# Reading a nanobody's interface with RlpA

The starting design is a nanobody of 119 residues, modelled against a probable endolytic peptidoglycan transglycosylase, RlpA, from Chitinophaga. The target sequence may be one domain of the protein.

Target: MLTGKAGREHTGDEVTVVVPEKKKETGARGVASYYADKFNGRLTANGEVFSNSKMTAAHNTLPLGTYVKVTNLRNGHSVIVRITDRLHRENTRIIDLTKAAARKLGFLTRGLTRVRVETI

Starting nanobody: EVQLVESGGGLVQPGGSLRLSCAASGRTFSILGIGWFRQAPGQEREFVALITWSDGRADYSDSAKGRFTISRDNAKNTVYLQMNSLKPEDTGVYFCAALNKETRGYDYWGQGTQVTVSS

Every structure and outcome here is a computed prediction, and none comes from an assay. Numbering is sequential along each chain, not by an antibody scheme.

The nanobody's CDR3 lies along the target's Arg42 to Ala45 and reaches His88 and Asp96. CDR2 meets the target's Thr61, Leu64, Arg86 and Arg89, while framework residues Phe37, Phe47 and Trp109 rest against its Gly47, Asn46 and Leu43. Each variant makes its replacements in the running best and is compared with it.

## 1. What does G105P do in CDR3?

The binder's Gly105 only brushes the target's Arg42 and Leu43. With proline, the variant ranks worse, and its placement becomes uncertain. The loop may need glycine's small size or backbone freedom.

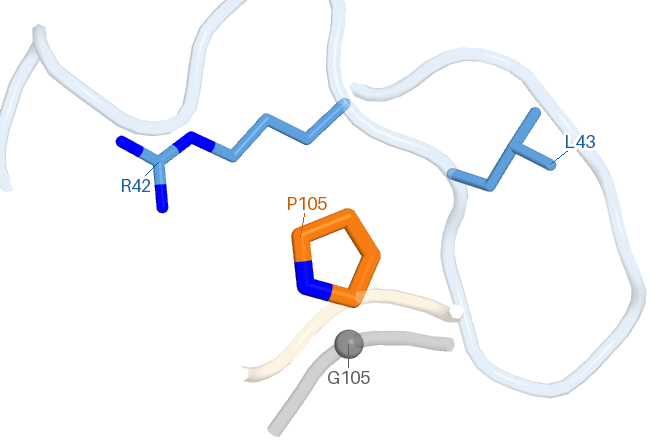
G105P is shown near Arg42 and Leu43, with the old residue in gray, the new one in orange and the target's residues in blue. In every panel, a dashed line is a polar contact in that particular model; the text follows the consensus of the predictions, so the two can differ.

## 2. How does T52M fare in CDR2?

The binder's Thr52 hardly reaches the target's Arg86. Methionine is predicted to strengthen binding greatly, and this variant becomes the running best. Met52 lies against Arg86, and the binder's Arg57 gains a hydrogen bond to the target's Asn60 backbone. A long, flexible, nonpolar side chain probably covers the arginine's hydrocarbon stem better.

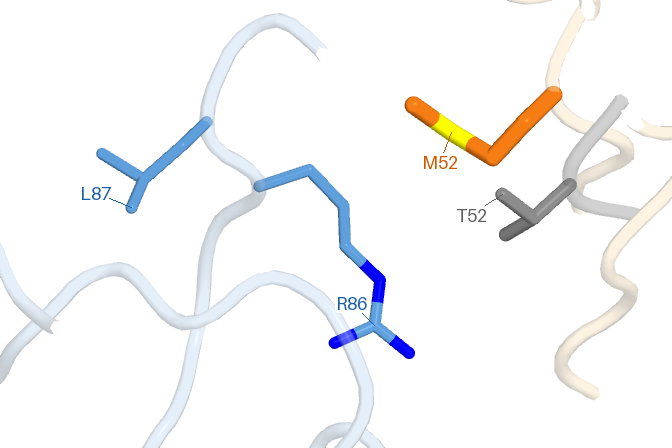
T52M is shown with the target's Arg86 and Leu87.

## 3. What follows from S54E?

Ser54, in the binder's CDR2, grazes the target's Arg89. Glutamate is predicted to be about neutral and is not kept. It rests against Arg89 without forming a salt bridge, which may be why the opposite charges bring no gain.

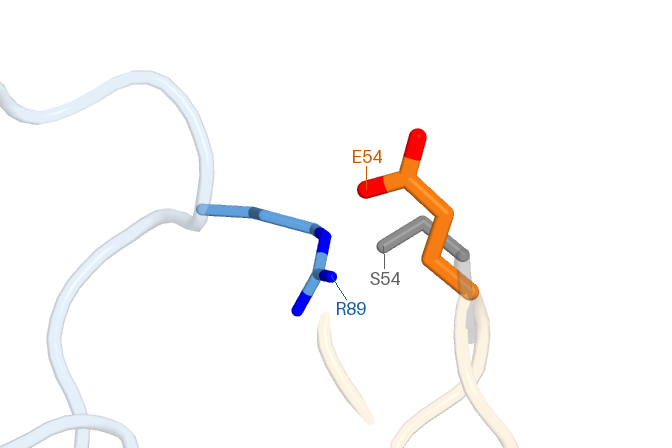
S54E is shown with the target's Arg89.

## 4. What is the effect of R57T?

The binder's Arg57, in CDR2, touches the target's Asn60 and hydrogen-bonds to its backbone, but sits near the like charge of Arg86. With threonine, computed binding goes down sharply. The complex has no reliable arrangement, suggesting that arginine's reach matters more than any repulsion.

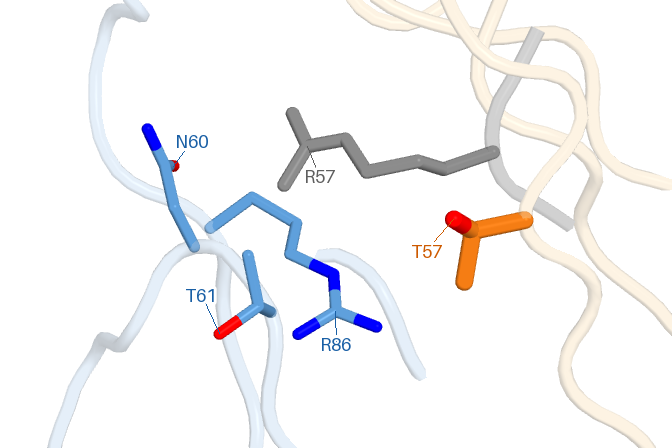
R57T is shown with the target's Asn60, Thr61 and Arg86.

## 5. How does L32Y fare in CDR1?

The binder's Leu32 leans on the target's His88. Tyrosine is predicted to be beneficial and joins Met52 in the running best. It keeps the His88 contact, and its shape may suit that loop better.

Elsewhere, the binder's Thr103 gains a hydrogen bond to the target's Arg42. Near the target's Arg86, the binder's Arg57 is relieved of the like charge, while its Arg104 loses a hydrogen bond to the backbone.

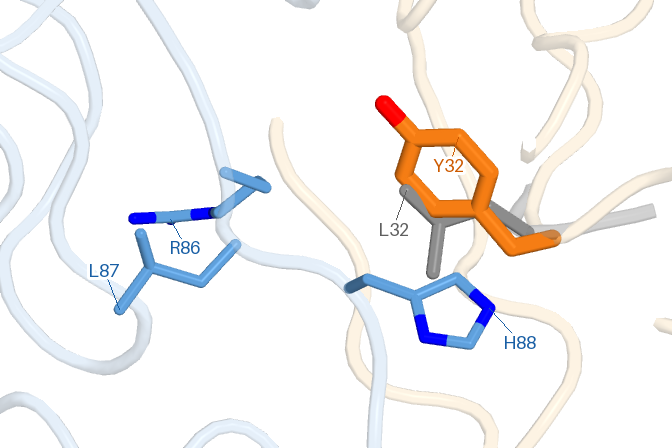
L32Y is shown with the target's Arg86, Leu87 and His88.

## 6. What do S54A and R104Q do together?

The binder's Ser54 now touches the target's Arg89. Arg104, in CDR3, lies against the target's Tyr35 and Phe39 and forms a salt bridge with Asp96. The pair ranks far worse.

Ala54 scarcely meets Arg89, Gln104 only skims the target's Leu43 and His88, and the binder's Thr103 and Asp107 let go of the target's Arg42. Losing arginine's contacts is a plausible cause, but the replacements are not separated.

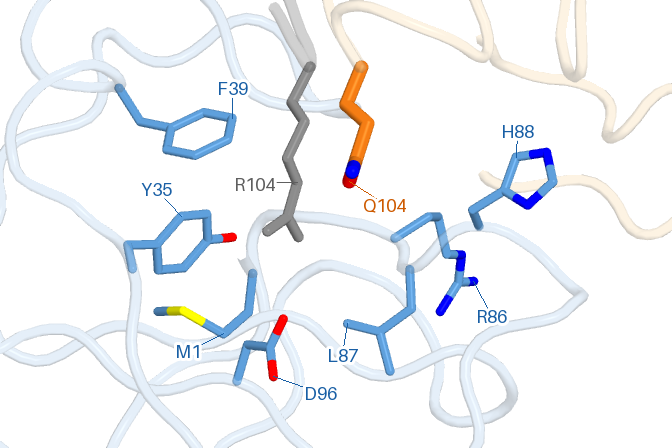
R104Q is shown with target residues including Tyr35, Phe39, His88 and Asp96.

## 7. What about R104Y with D107W?

These CDR3 replacements remove the binder's salt bridges from Arg104 to the target's Asp96 and from Asp107 to its Arg42. Predicted affinity is lower.

Tyr104 still meets the target's Tyr35 and Phe39 and hydrogen-bonds to Asp96, while Trp107 finds no lasting partner. The binder's Lys101 and Thr103 also lose contacts. Neutral rings may substitute poorly for charge pairs, though neither replacement can be blamed alone.

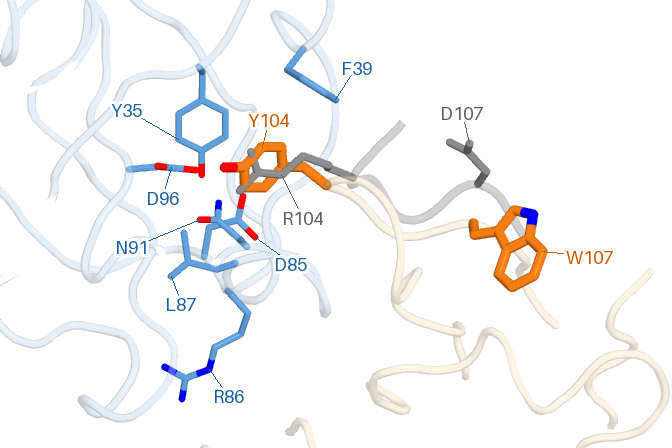
R104Y and D107W are shown with target residues including Tyr35, Phe39 and Asp96.

## 8. What does L50Y do in CDR2?

The binder's Leu50 makes only faint contact with the target's Ala45, Leu64 and Arg86. Tyrosine is predicted to weaken binding, so Leu50 stays.

The ring sits more firmly against these residues. The binder's Asp55 gains a salt bridge to the target's Arg89, but its Arg57 nears that same positive charge and its Thr103 loses a hydrogen bond to the target's Arg42. These shifts may offset the closer fit.

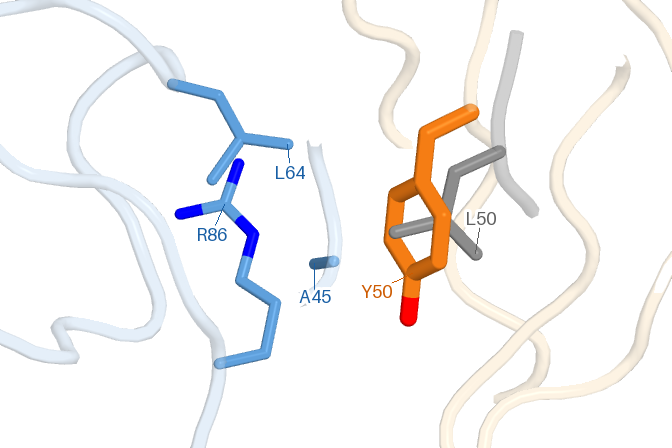
L50Y is shown with the target's Ala45, Leu64 and Arg86.

## 9. How does G105V compare?

Valine replaces the binder's Gly105, which just grazes the target's Arg42 and Leu43. The variant ranks far worse and cannot be placed with confidence. As with proline, a bulkier, more restricted residue may disturb CDR3.

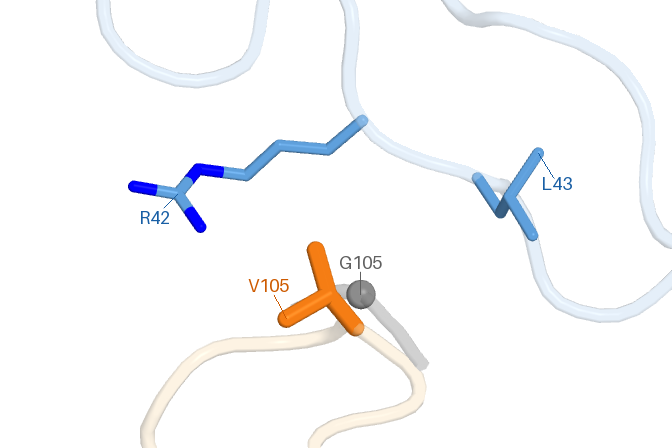
G105V is shown with the target's Arg42 and Leu43.

## 10. And G105Y?

Here tyrosine takes the place of the same lightly touching glycine. Computed binding falls steeply. Tyr105 does reach the target's Arg42, but the binder's Thr103 loses its hydrogen bond there, and its Tyr32 and Lys101 leave the target's His88. Tyr32 finds other partners, so making room for the ring seems to rearrange the interface.

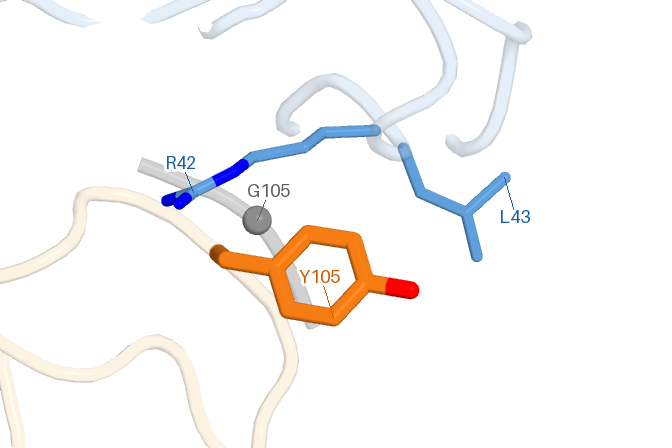
G105Y is shown with the target's Arg42 and Leu43.

## 11. What does R57T do with Tyr32 present?

The binder's Arg57 now rests on the target's Thr61 and still hydrogen-bonds to the Asn60 backbone. Threonine again ranks far worse. It holds no stable contact with the target, probably because it is too short to span the gap.

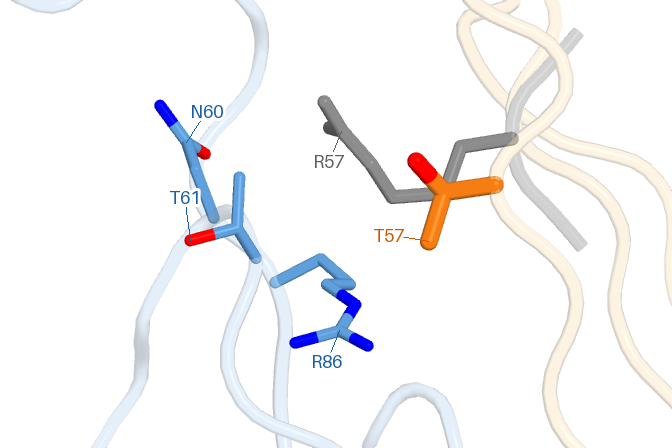
R57T is shown with the target's Asn60, Thr61 and Arg86.

## 12. What happens with R104G?

Glycine removes the binder side chain that meets the target's Tyr35, Phe39 and Asp96. It is predicted to be strongly deleterious, and the binding geometry becomes uncertain. This lone replacement suggests that Arg104 is an anchor, setting its charge against the aspartate and its length against the aromatic rings.

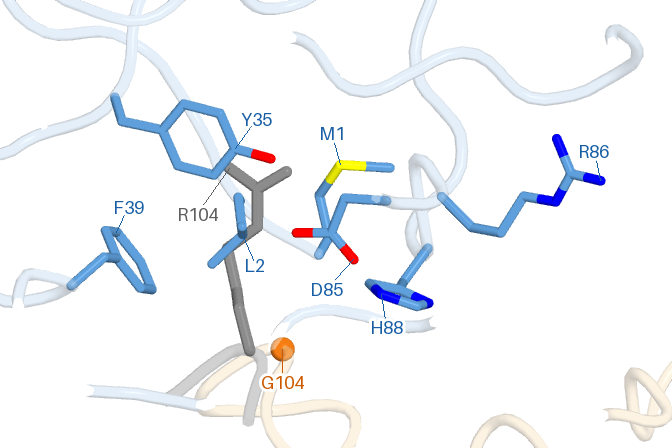
R104G is shown with target residues including Tyr35, Phe39, Asp85 and Arg86.

## 13. How do L99R and G105R fare together?

In the binder's CDR3, Leu99 touches the target's Ala45, and Gly105 skims Arg42 and Leu43. Predicted affinity is much lower.

Arg99 keeps the Ala45 contact and adds a salt bridge to the target's Asp85 and a hydrogen bond to the Leu43 backbone. Arg105, however, faces the like charge of Arg42, and the binder's Tyr32, Met52 and Lys101 lose contacts. Earlier results make position 105 the likelier cause, although Arg99 is not tested alone.

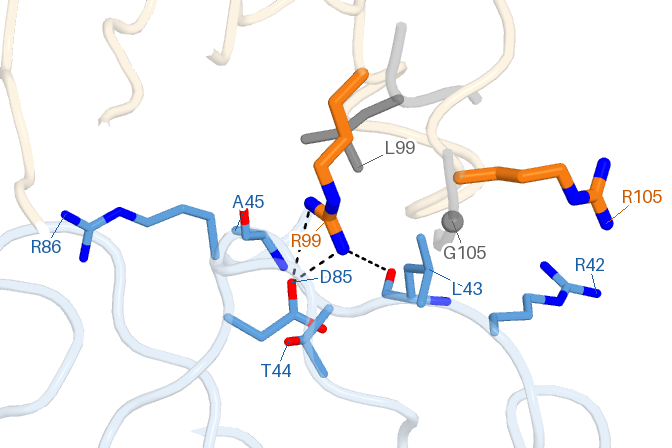
L99R and G105R are shown with target residues including Arg42, Leu43, Ala45 and Asp85.

## 14. What does Y32I change?

The binder's Tyr32 lies against the target's His88. With isoleucine, computed binding goes down. The His88 contact survives, but the binder's Thr103 loses its hydrogen bond to the target's Arg42. Like leucine, isoleucine may fit here less well than tyrosine.

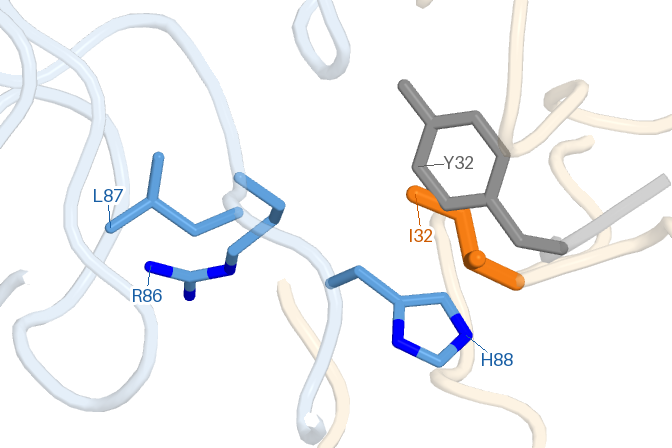
Y32I is shown with the target's Arg86, Leu87 and His88.

## 15. What comes of Y32S with R104K?

This variant replaces the binder's Tyr32, beside the target's His88, and its Arg104, beside the target's Tyr35, Phe39 and Asp96. It ranks far worse, with no dependable model of the complex. Serine lacks the ring, and lysine keeps the charge without arginine's flat, hydrogen-bonding tip. Either loss could be responsible.

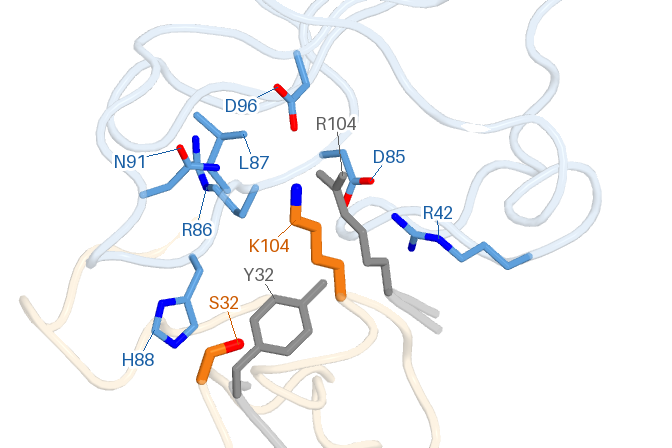
Y32S and R104K are shown with target residues including Arg42, His88 and Asp96.

## 16. What do L50Y and L99K do together?

The binder's Leu50 lightly touches the target's Ala45, Leu64 and Arg86, and its Leu99 rests on Ala45. The pair is predicted to strengthen binding, and both replacements enter the running best.

Tyr50 settles against Ala45 and Arg86. Lys99 keeps the Ala45 contact, forms a salt bridge with the target's Asp85 and hydrogen-bonds to the Leu43 backbone. The binder's Thr103 and Asp107 release the target's Arg42. Since L50Y alone ranks worse, lysine's polar contacts probably supply the gain, though whether they need Tyr50 is unknown.

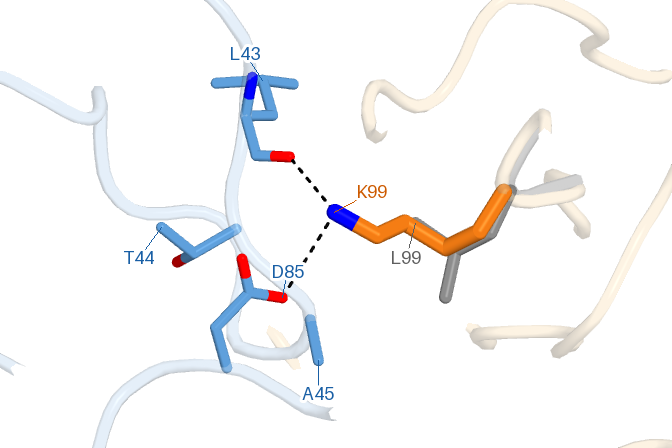
L99K is shown with the target's Leu43, Thr44, Ala45 and Asp85.

## 17. What is the effect of D59N?

Asp59, in the binder's CDR2, forms a salt bridge with the target's Arg86, touches Leu64 and hydrogen-bonds to that residue's backbone. Asparagine is predicted to weaken binding greatly. It touches the target's Pro63 and Leu64 but makes neither polar interaction. The side chains are similar in size, which points to the negative charge as important.

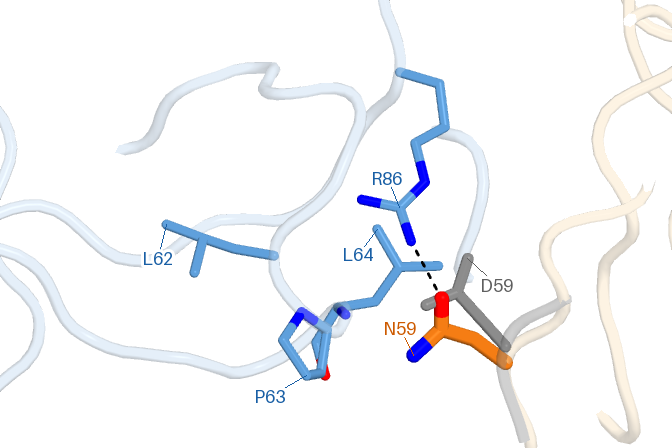
D59N is shown with the target's Leu62, Pro63, Leu64 and Arg86.

## 18. How does K99M compare?

The binder's Lys99 engages the target's Asp85, Ala45 and Leu43 backbone. With methionine, predicted affinity is lower. Met99 lies against the target's Thr44 and Ala45, and the binder's Asp107 regains its salt bridge to the target's Arg42. Methionine has similar length but no charged tip, supporting the inference that lysine's salt bridge and hydrogen bond matter.

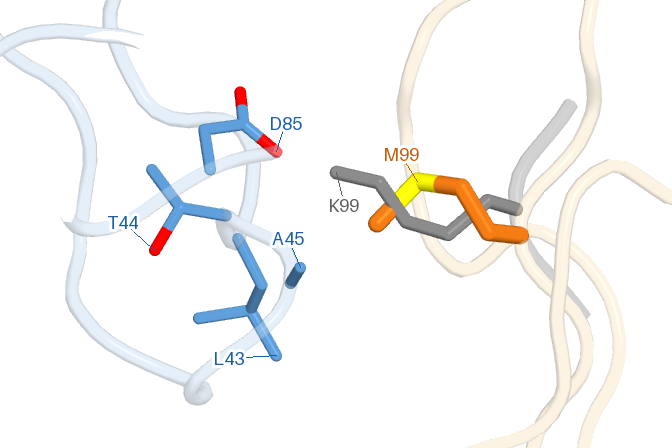
K99M is shown with the target's Leu43, Thr44, Ala45 and Asp85.

## 19. What does Y32F do?

The binder's Tyr32 now spans the target's Arg86, Leu87 and His88. Phenylalanine, which lacks only the hydroxyl, ranks worse and is not kept. It touches the same residues, while the binder's Tyr50 leaves Arg86 and its Lys99 gains contact with the target's Thr44. Tyr32 makes no evident hydrogen bond in the running best, so the contacts do not clearly explain the preference.

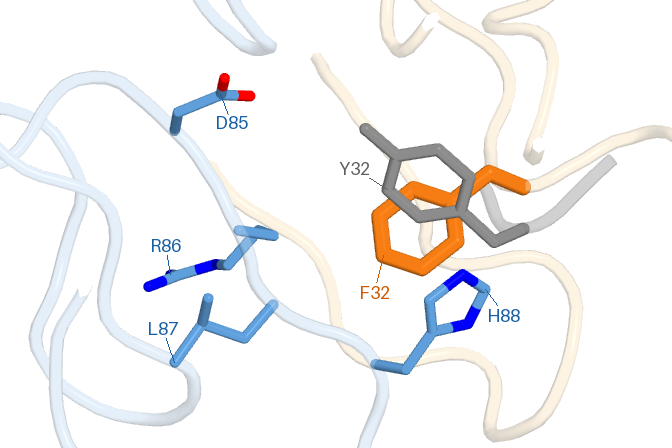
Y32F is shown with the target's Asp85, Arg86, Leu87 and His88.

## Which design ranks best overall?

Variant 16, carrying L32Y, L50Y, T52M and L99K, is the overall best. It ranks far better than the start, and its interface is predicted with confidence.

Final nanobody: EVQLVESGGGLVQPGGSLRLSCAASGRTFSIYGIGWFRQAPGQEREFVAYIMWSDGRADYSDSAKGRFTISRDNAKNTVYLQMNSLKPEDTGVYFCAAKNKETRGYDYWGQGTQVTVSS

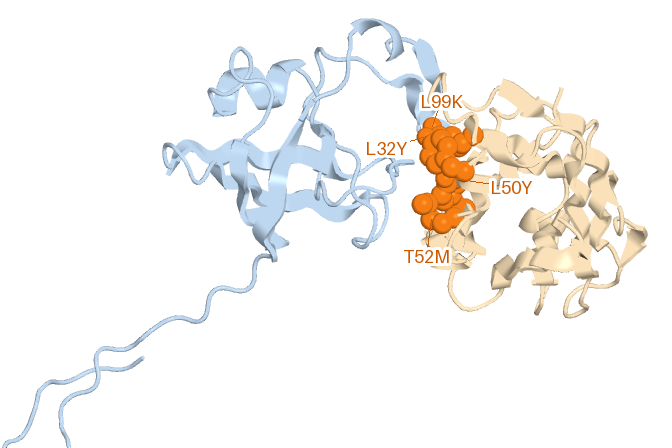
The final complex is shown with the target in pale blue, the binder in pale orange and the side chains that differ from the start as orange spheres.

## What does this target want from a binder?

The predictions favor long, charged side chains or an acid placed to meet the target's own charges. The binder's Arg104 pairs with Asp96 beside Tyr35 and Phe39, its Lys99 with Asp85, and its Asp59 with Arg86. Lys99 and Asp59 also hydrogen-bond to the target's backbone.

Around the target's Arg86 to His88, they favor methionine at binder position 52 and tyrosine at 32, ahead of leucine, isoleucine or phenylalanine. Tyrosine at 50 appears in a favored design only alongside Lys99. Position 57 prefers arginine, which reaches the target's Thr61, to threonine. The binder's Phe37, Phe47, Lys101 and Tyr106 complete the interface but are never varied.

The predictions argue against enlarging the binder's Gly105, shortening Arg57 or Arg104, and removing the charge at 59 or 99. Extra contact alone is a poor guide: it is computed to be neutral at position 54, and unfavorable at 105, where neighboring contacts are lost.